The target is a lysozyme inhibitor LprI-like N-terminal domain-containing protein, possibly just one domain of it. Its binding site is mostly helical and mixes greasy side chains with charged and polar ones. The binder is a 116-residue nanobody.

Target sequence: MHHQPWIFGLAVTLLLGVGGGSSAARAAPLDCSHIELSEQVDRCAQQDKERADNALNQSYQALLERVHNLYPRSLLQEQEYLGKLKNAQRAWIKYRDSTCVLEAFEVAPGKPAHVTLINRCVTRLSNERSRYLEQLLPQ

Starting nanobody: EVQLVESGGGLVQAGGSLGLSCSASGLTSTALLSGWYRQAPGKQREFVARIFRSGSTSYADTVKGRFTISRDNAKNTVYLQMNSLKPEDTAVYYCSSLYRYGIEYWGQGTLVTVSS

Predicted complex (target, then binder):
């Protein structure tokens, strides 16, 4: 049985006036240029990872378009390059994730610092990968 | 846990038309690249069409002019409109989509049979 809390339709008119969940409160806006608390370090590492993930996705998407634009007369070349690129990216994802688990080994799983070490490693490797992908094929 | 599900396959007379759909569930981000492939009995799987996130498309020569790939980002669905169908188009049609970081998912396939 699922204990589903799904009265989630709480947005339902429940009370316009009583937004119990809504008052869970917005913590103060995070300012990663002015860190005062250890929890902010961890949240900032997560933001950095999200930013690096987005940049990597943009670099990868741009490369896909370059492949299409550079081989307009040869579907075979487009298909071959895309196939190799997909395989390389899949292998790289495994490399990144395994490497970051390794780099976080010294801190026990479940501690905030463990996650922060992973997020910093993912950020570094993802930014390096983005730069690599951006150098492939003429722009 | 993205899942792709094809639909719209079936039996159609040569010269007819059929529309395939590929619905994605799980992740809600827009695919970077989506495509259709097909495999006839006893043959290797072959490329049919692809659509890039920009909207640019590529088609196999054997279907160019007859098939059209499109997508609806709001529904996370990719379509293949197949016109002027020939018996040679008989195959199991698979969709695939490539998501962020280059993660690729495949559907289970839908059978299209074109009778003469």
């Amino acid at each position: 049985m699922h204990h589903q809390p799904w009265i989630f339709g709480l947005a339902v008119t429940l009370l316009l006036g009583v937004g119990g969940g809504s008052s869970a409160a917005r913590a103060a806006p995070l300012d990663c240029s002015h860190i005062e608390l250890s929890e902010q370090v961890d949240r900032c590492a997560q933001q950095d990872k999200e930013r690096a993930d987005n940049a990597l996705n943009q670099s990868y998407q741009a490369l896909l378009e370059r492949v299409h634009n550079l081989y307009p007369r040869s579907l075979l070349q487009e298909q071959e390059y895309l196939g190799k690129l997909k395989n390389a990216q899949r292998a790289w994802i495994k490399y990144r994730d395994s490497t970051c688990v390794l780099e976080a080994f010294e801190v026990a799983p479940g501690k905030p610092a463990h996650v922060t070490l992973i997020n910093r490693c993912v950020t570094r490797l993802s930014n390096e990968r983005s730069r690599y992908l951006e150098q492939l094929l003429p722009q | 846990e993205v899942q792709l599900v094809e639909s719209g396959g079936g039996l159609v007379q040569a010269g007819g038309s059929l529309g395939l759909s590929c619905s994605a569930s799980g992740l809600t981000s827009t695919a970077l690249l989506s495509g259709w492939y097909r495999q006839a009995p006893g043959k290797q799987r072959e490329f049919v069409a692809r659509i890039f996130r920009s909207g640019s498309t590529s088609y196999a020569d054997t279907v160019k002019g007859r098939f059209t790939i499109s997508r609806d980002n709001a529904k996370n669905t990719v379509y293949l409109q197949m016109n002027s169908l020939k018996p040679e188009d008989t195959a199991v049609y698979y969709c695939s989509s490539l998501y962020r970081y280059g993660i690729e998912y495949w559907g289970q396939g839908t059978l299209v049979t074109v009778s003469s």

Every structure and verdict on binding here comes from computation, with nothing measured. Each round makes one swap in the reference, the best nanobody so far. Residues are numbered sequentially along each chain, without an antibody numbering scheme.

## Round 1: position 50

Problem: How does lysine in place of Arg50, in CDR2, affect recognition of the target?

Solution: Predicted recognition suffers. Lysine keeps the salt bridge to target Glu78 but loses arginine's contact with target Leu82. The pose shifts, and binder Leu32 and Phe47 give up hydrophobic contacts. Charge alone seems insufficient here.

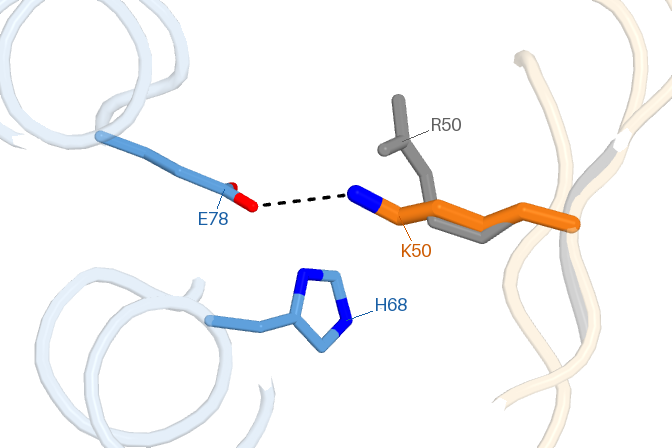
Lysine in place of Arg50 near target His68 and Glu78, with the old binder laid onto the new pose (old side chain gray, new orange, target residues blue). Dashes in these pictures mark polar contacts in a single prediction; the description keeps to bonds found in a majority of the models.

## Round 2: position 33

Problem: With histidine in place of Leu33, in CDR1, does the binder retain less affinity than the reference?

Solution: Yes, far less is predicted. Leucine only grazes target Leu64 and Leu82, and with histidine the complex cannot be placed reliably. A polar ring probably suits this greasy patch poorly.

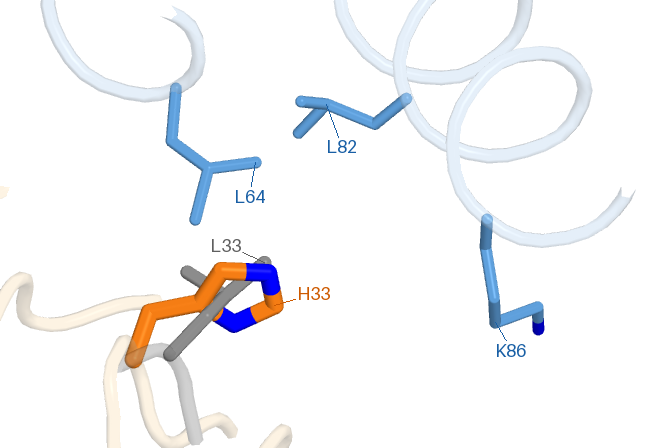
Histidine in place of Leu33, with target Leu64, Leu82 and Lys86.

## Round 3: position 104

Problem: If we put serine in place of Glu104, in CDR3, should the binder improve?

Solution: No, expect a steep decline. Glutamate lies against target Lys86 and forms a salt bridge with it. Short, neutral serine cannot supply that pairing, which may explain why no dependable binding arrangement emerges.

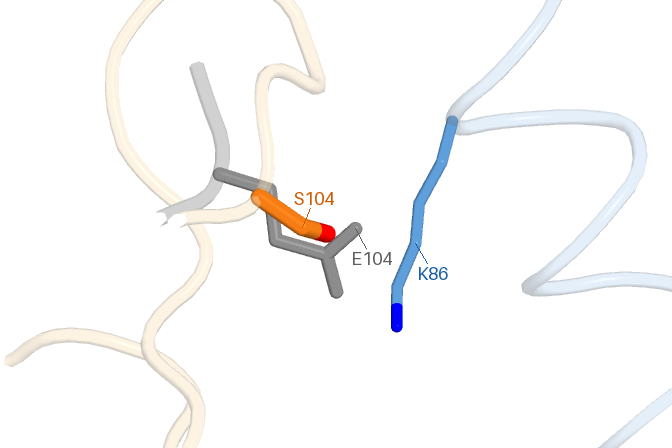
Serine in place of Glu104, laid onto the earlier pose beside target Lys86.

## Round 4: position 52

Problem: How would serine in place of Phe52, in CDR2, change engagement with the target?

Solution: Modelled engagement is essentially unchanged. The ring's contacts with target Leu64, Glu65 and His68 give way to a hydrogen bond to Glu65. Binder Ser54 and Leu98 lose some contact while Tyr101 gains, so the changes may offset one another. Phe52 stays.

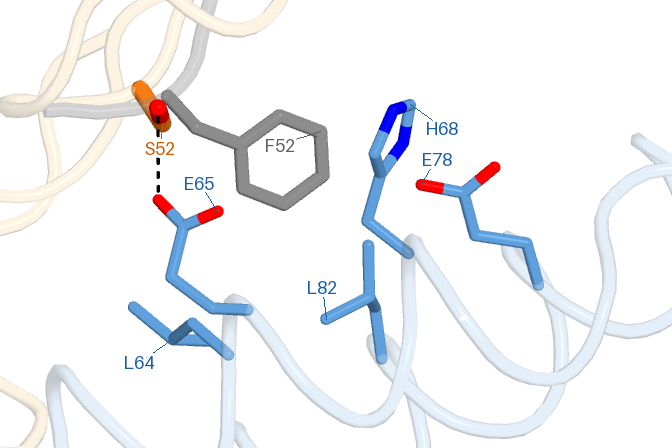
Serine in place of Phe52, with target Leu64, Glu65 and His68.

## Round 5: position 58

Problem: What does aspartate in place of Ser58, in CDR2, do to recognition?

Solution: Predicted recognition suffers badly. Serine hydrogen-bonds to target His68 and Glu78, whereas the variant has no trustworthy placement. Repulsion between aspartate and Glu78 is a likely cause.

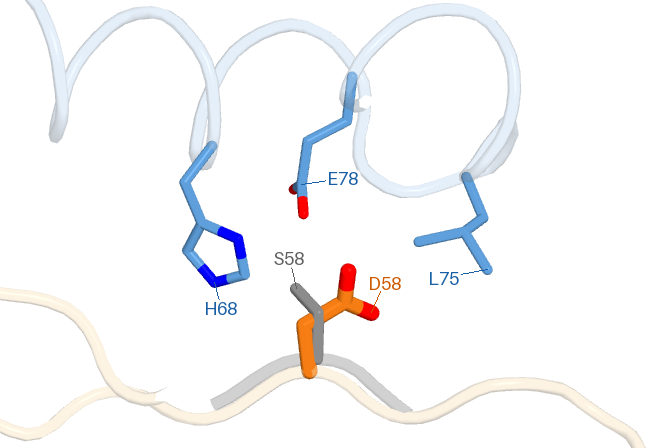
Aspartate in place of Ser58, laid onto the earlier pose near target His68, Leu75 and Glu78.

## Round 6: position 56

Problem: Does phenylalanine in place of Ser56, in CDR2, leave less affinity than the reference has?

Solution: Yes, predicted affinity falls. Both side chains rest against target His68, so the larger ring finds no new partner. The contacts do not explain the drop.

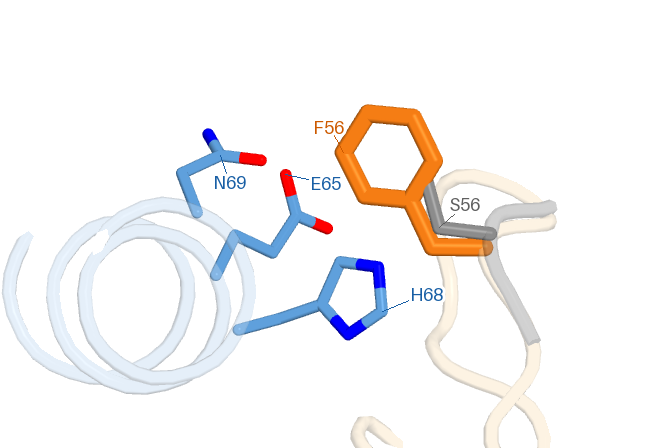
Phenylalanine in place of Ser56, with target Glu65, His68 and Asn69.

## Round 7: position 58

Problem: Should we expect improvement from arginine in place of Ser58?

Solution: Yes, improvement is expected. Serine offers only hydrogen bonds to target His68 and Glu78. Arginine still bonds to His68, forms a salt bridge with Glu78, reaches the target backbone at His68 and Pro72, and lies along Pro72 and Leu75. Its length and positive charge both seem useful. Arg58 joins the reference.

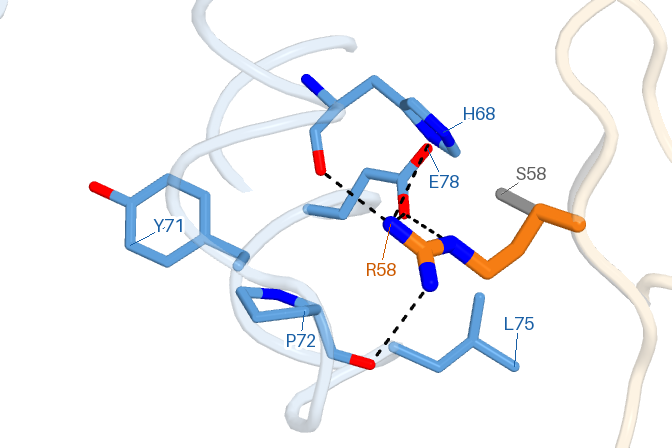
Arginine in place of Ser58, with target His68, Tyr71, Pro72, Leu75 and Glu78.

## Round 8: position 58

Problem: How would asparagine in place of Arg58 alter engagement?

Solution: It greatly weakens modelled engagement. Asparagine hydrogen-bonds to target His68 and Glu78 and touches Leu75, but the salt bridge and backbone bonds disappear. A short, neutral amide apparently cannot match arginine's reach and charge.

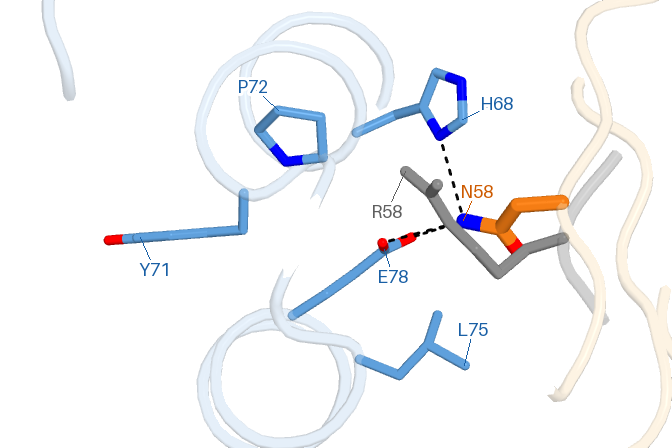
Asparagine in place of Arg58, with target His68, Pro72, Leu75 and Glu78.

## Round 9: position 33

Problem: What is the effect on recognition of isoleucine in place of Leu33?

Solution: Predicted recognition improves. In the current reference, leucine merely brushes target Leu82, while isoleucine settles against both Leu64 and Leu82. Branching nearer the backbone probably fits this hydrophobic patch better. Binder Tyr101 also gains a backbone hydrogen bond with target Arg90, although some other contacts lapse. Ile33 is carried forward.

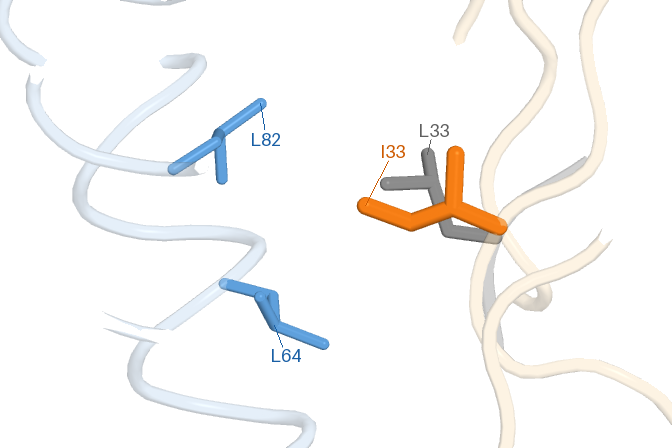
Isoleucine in place of Leu33, with target Leu64 and Leu82.

## Round 10: position 52

Problem: Does the variant with leucine in place of Phe52 hold less affinity than the reference?

Solution: Yes, it is predicted to hold less. Leucine still meets target Glu65 and His68 but misses Leu64, and binder Ile33 loses target Leu82. Since serine was tolerated earlier, smaller size cannot be the whole reason. Leucine may offer neither the ring's coverage nor serine's hydrogen bond.

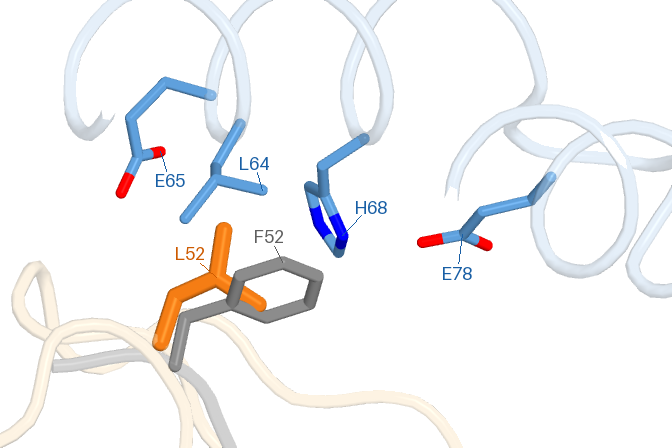
Leucine in place of Phe52, with target Leu64, Glu65 and His68.

## Round 11: position 104

Problem: Would isoleucine in place of Glu104 improve the binder?

Solution: No, expect a large decline. Without glutamate's salt bridge to target Lys86, the docking again becomes uncertain. A greasy side chain fares poorly just as a small polar one does, suggesting that negative charge matters.

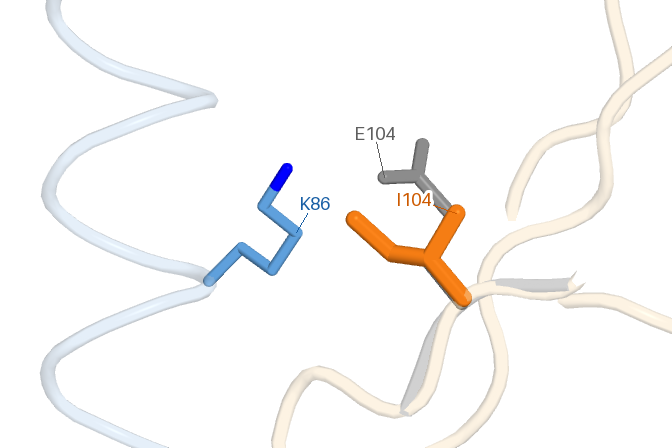
Isoleucine in place of Glu104, laid onto the earlier pose beside target Lys86.

## Round 12: position 102

Problem: How does engagement respond to isoleucine in place of Gly102, in CDR3?

Solution: Modelled engagement weakens sharply. Glycine's backbone hydrogen bond to target Arg90 is traded for contact with target Ile93. Binder Tyr101 gains contacts, but Ile33, Phe52 and Arg58 each lose some. The loop may need glycine's compactness or flexibility to seat the rest of the binder.

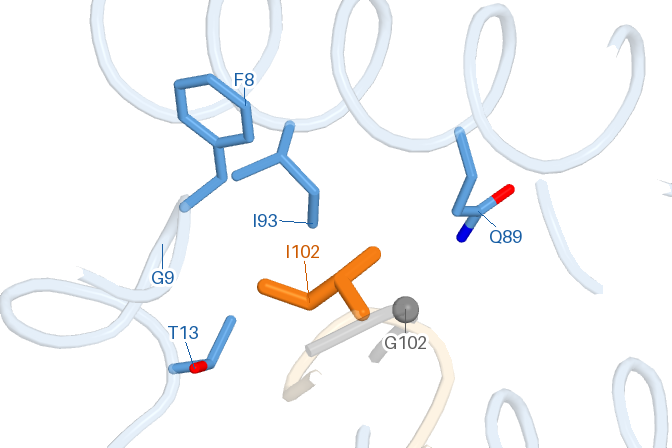
Isoleucine in place of Gly102 near target Gln89 and Ile93, with the old binder laid onto the new pose.

## Round 13: position 98

Problem: How well is the target recognised with serine in place of Leu98, in CDR3?

Solution: Predicted recognition suffers. Leucine lies against target Leu64 and Lys86, while serine keeps no lasting contact. New contacts from binder Tyr101 do not make up the difference, so hydrophobic bulk seems useful here.

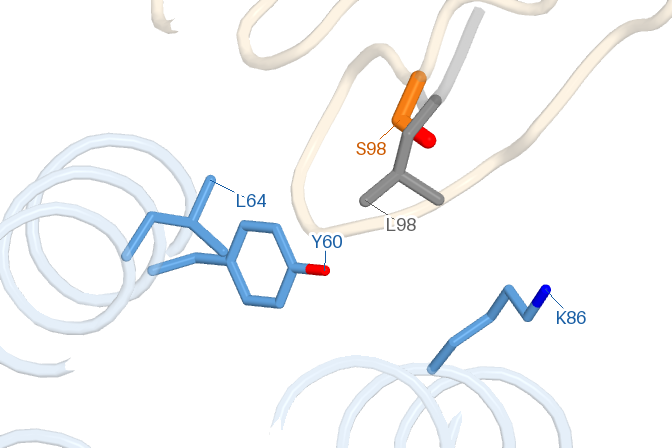
Serine in place of Leu98, with target Tyr60, Leu64 and Lys86.

## Round 14: position 50

Problem: Is less affinity retained with methionine in place of Arg50?

Solution: Yes, much less is predicted. Methionine touches target Glu78 and Leu82 but cannot form the salt bridge. Lysine kept the bridge and lost Leu82, so arginine probably succeeds by providing both.

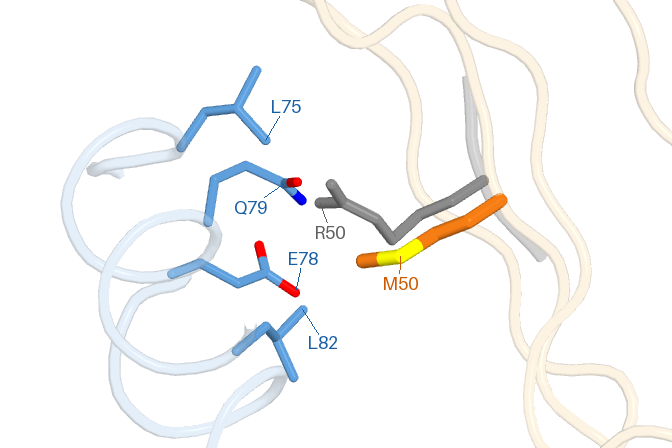
Methionine in place of Arg50, with target Leu75, Glu78, Gln79 and Leu82.

## Round 15: position 58

Problem: If we put serine in place of Arg58, should the binder improve?

Solution: No, expect a decline. Serine hydrogen-bonds to target His68 and Glu78, as it did at the start. It gives up the salt bridge, the contact with Leu75 and the backbone bonds to His68, Tyr71 and Pro72. Arginine's reach appears to remain valuable alongside binder Ile33.

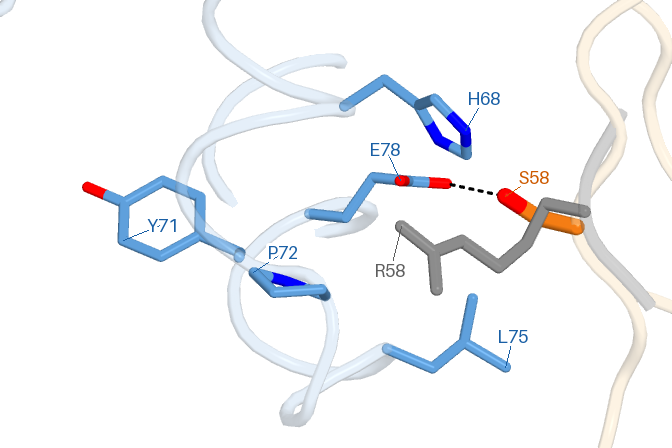
Serine in place of Arg58, with target His68, Tyr71, Pro72, Leu75 and Glu78.

## Round 16: position 32

Problem: How would phenylalanine in place of Leu32, in CDR1, change engagement?

Solution: It strengthens modelled engagement. The ring keeps leucine's contacts with target Tyr60, Gln61 and Leu64 and extends to Asn57, plausibly covering this helical face more fully. Binder Ser54 also regains a backbone hydrogen bond to target Glu65. Phe32 enters the reference.

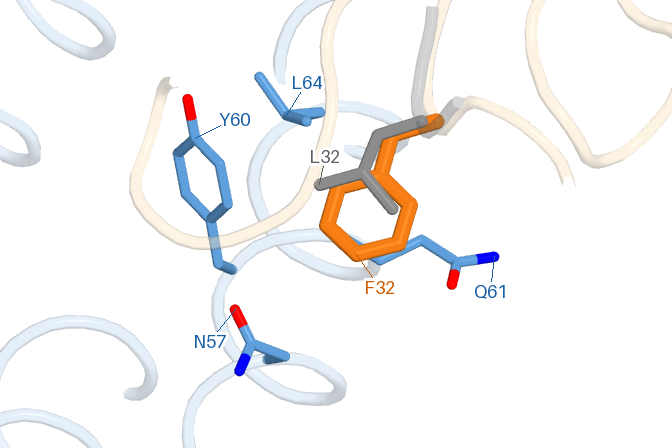
Phenylalanine in place of Leu32, with target Asn57, Tyr60, Gln61 and Leu64.

## Round 17: position 52

Problem: With binder Phe32 now present, what does leucine in place of Phe52 do to recognition?

Solution: Predicted recognition suffers again. Leucine keeps target Glu65 and His68 but loses Leu64, and binder Arg50, Ser54 and Arg58 each shed some contact. This suggests that leucine unsettles its CDR2 neighbours.

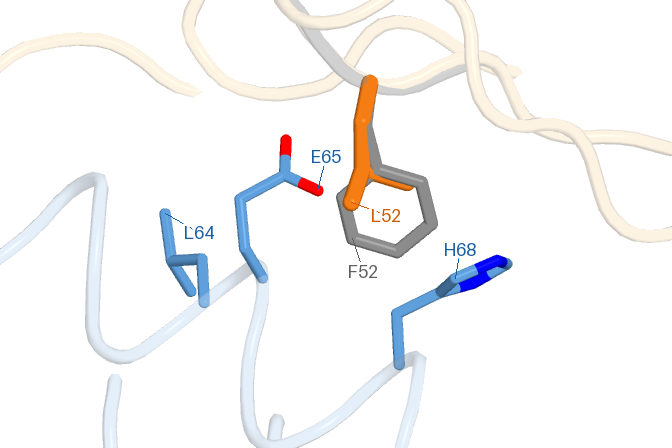
Leucine in place of Phe52 near target Leu64, Glu65 and His68, with the old binder laid onto the new pose.

## Round 18: position 53

Problem: Does glycine in place of Arg53, in CDR2, retain less affinity than the reference?

Solution: No, predicted affinity is about the same. Arginine touches and hydrogen-bonds to target Gln61, while glycine bonds through its backbone to target Glu65. The side chain looks dispensable, but removing it brings no gain, so Arg53 stays.

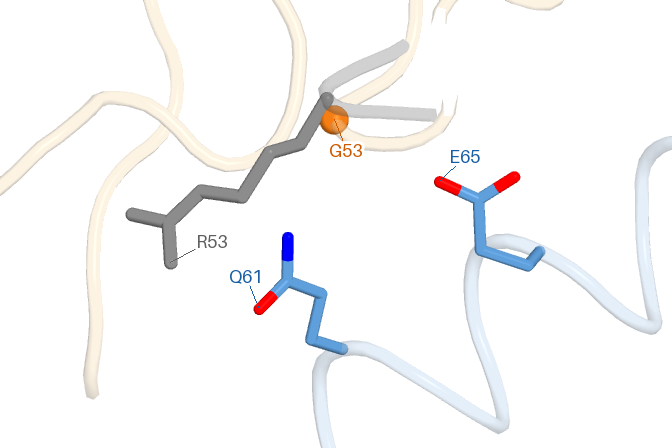
Glycine in place of Arg53, with target Gln61 and Glu65.

## What this target wants

The best design overall comes from round 16 and carries phenylalanine in place of Leu32, isoleucine in place of Leu33 and arginine in place of Ser58. It is predicted to bind far better than the starting nanobody, and its modelled interface is confident.

Final nanobody: EVQLVESGGGLVQAGGSLGLSCSASGLTSTAFISGWYRQAPGKQREFVARIFRSGSTRYADTVKGRFTISRDNAKNTVYLQMNSLKPEDTAVYYCSSLYRYGIEYWGQGTLVTVSS

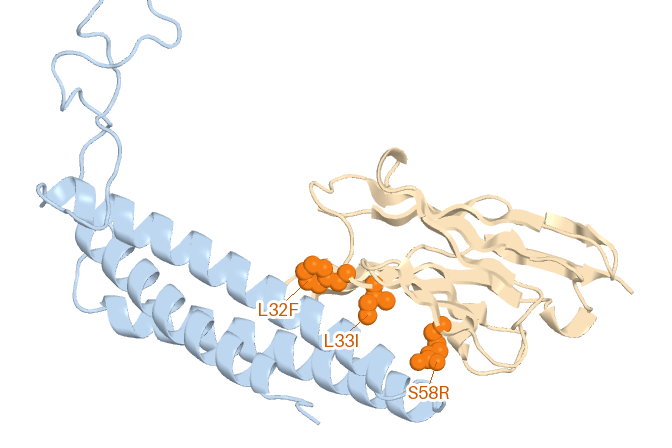
The whole final complex, target pale blue and binder pale orange, with side chains that differ from the start as orange spheres.

The predictions favor hydrophobic side chains around target Tyr60, Leu64 and Leu82: an aromatic ring at binder position 32, isoleucine at 33 and leucine at 98. They also favor complementary charges, with arginines at binder positions 50 and 58 facing target Glu78, and glutamate at 104 facing target Lys86. Binder position 102 does better as glycine, 52 accepts phenylalanine or serine, and 53 can do without its side chain. Binder Phe47, Ser54, Arg100 and Tyr101 also contact the target but remain untested.

In the binder, the predictions argue against histidine at 33, leucine at 52, serine at 98 and added bulk at 56 or 102. They also warn against lysine at 50, an acid at 58 and removing the charge at 50, 58 or 104.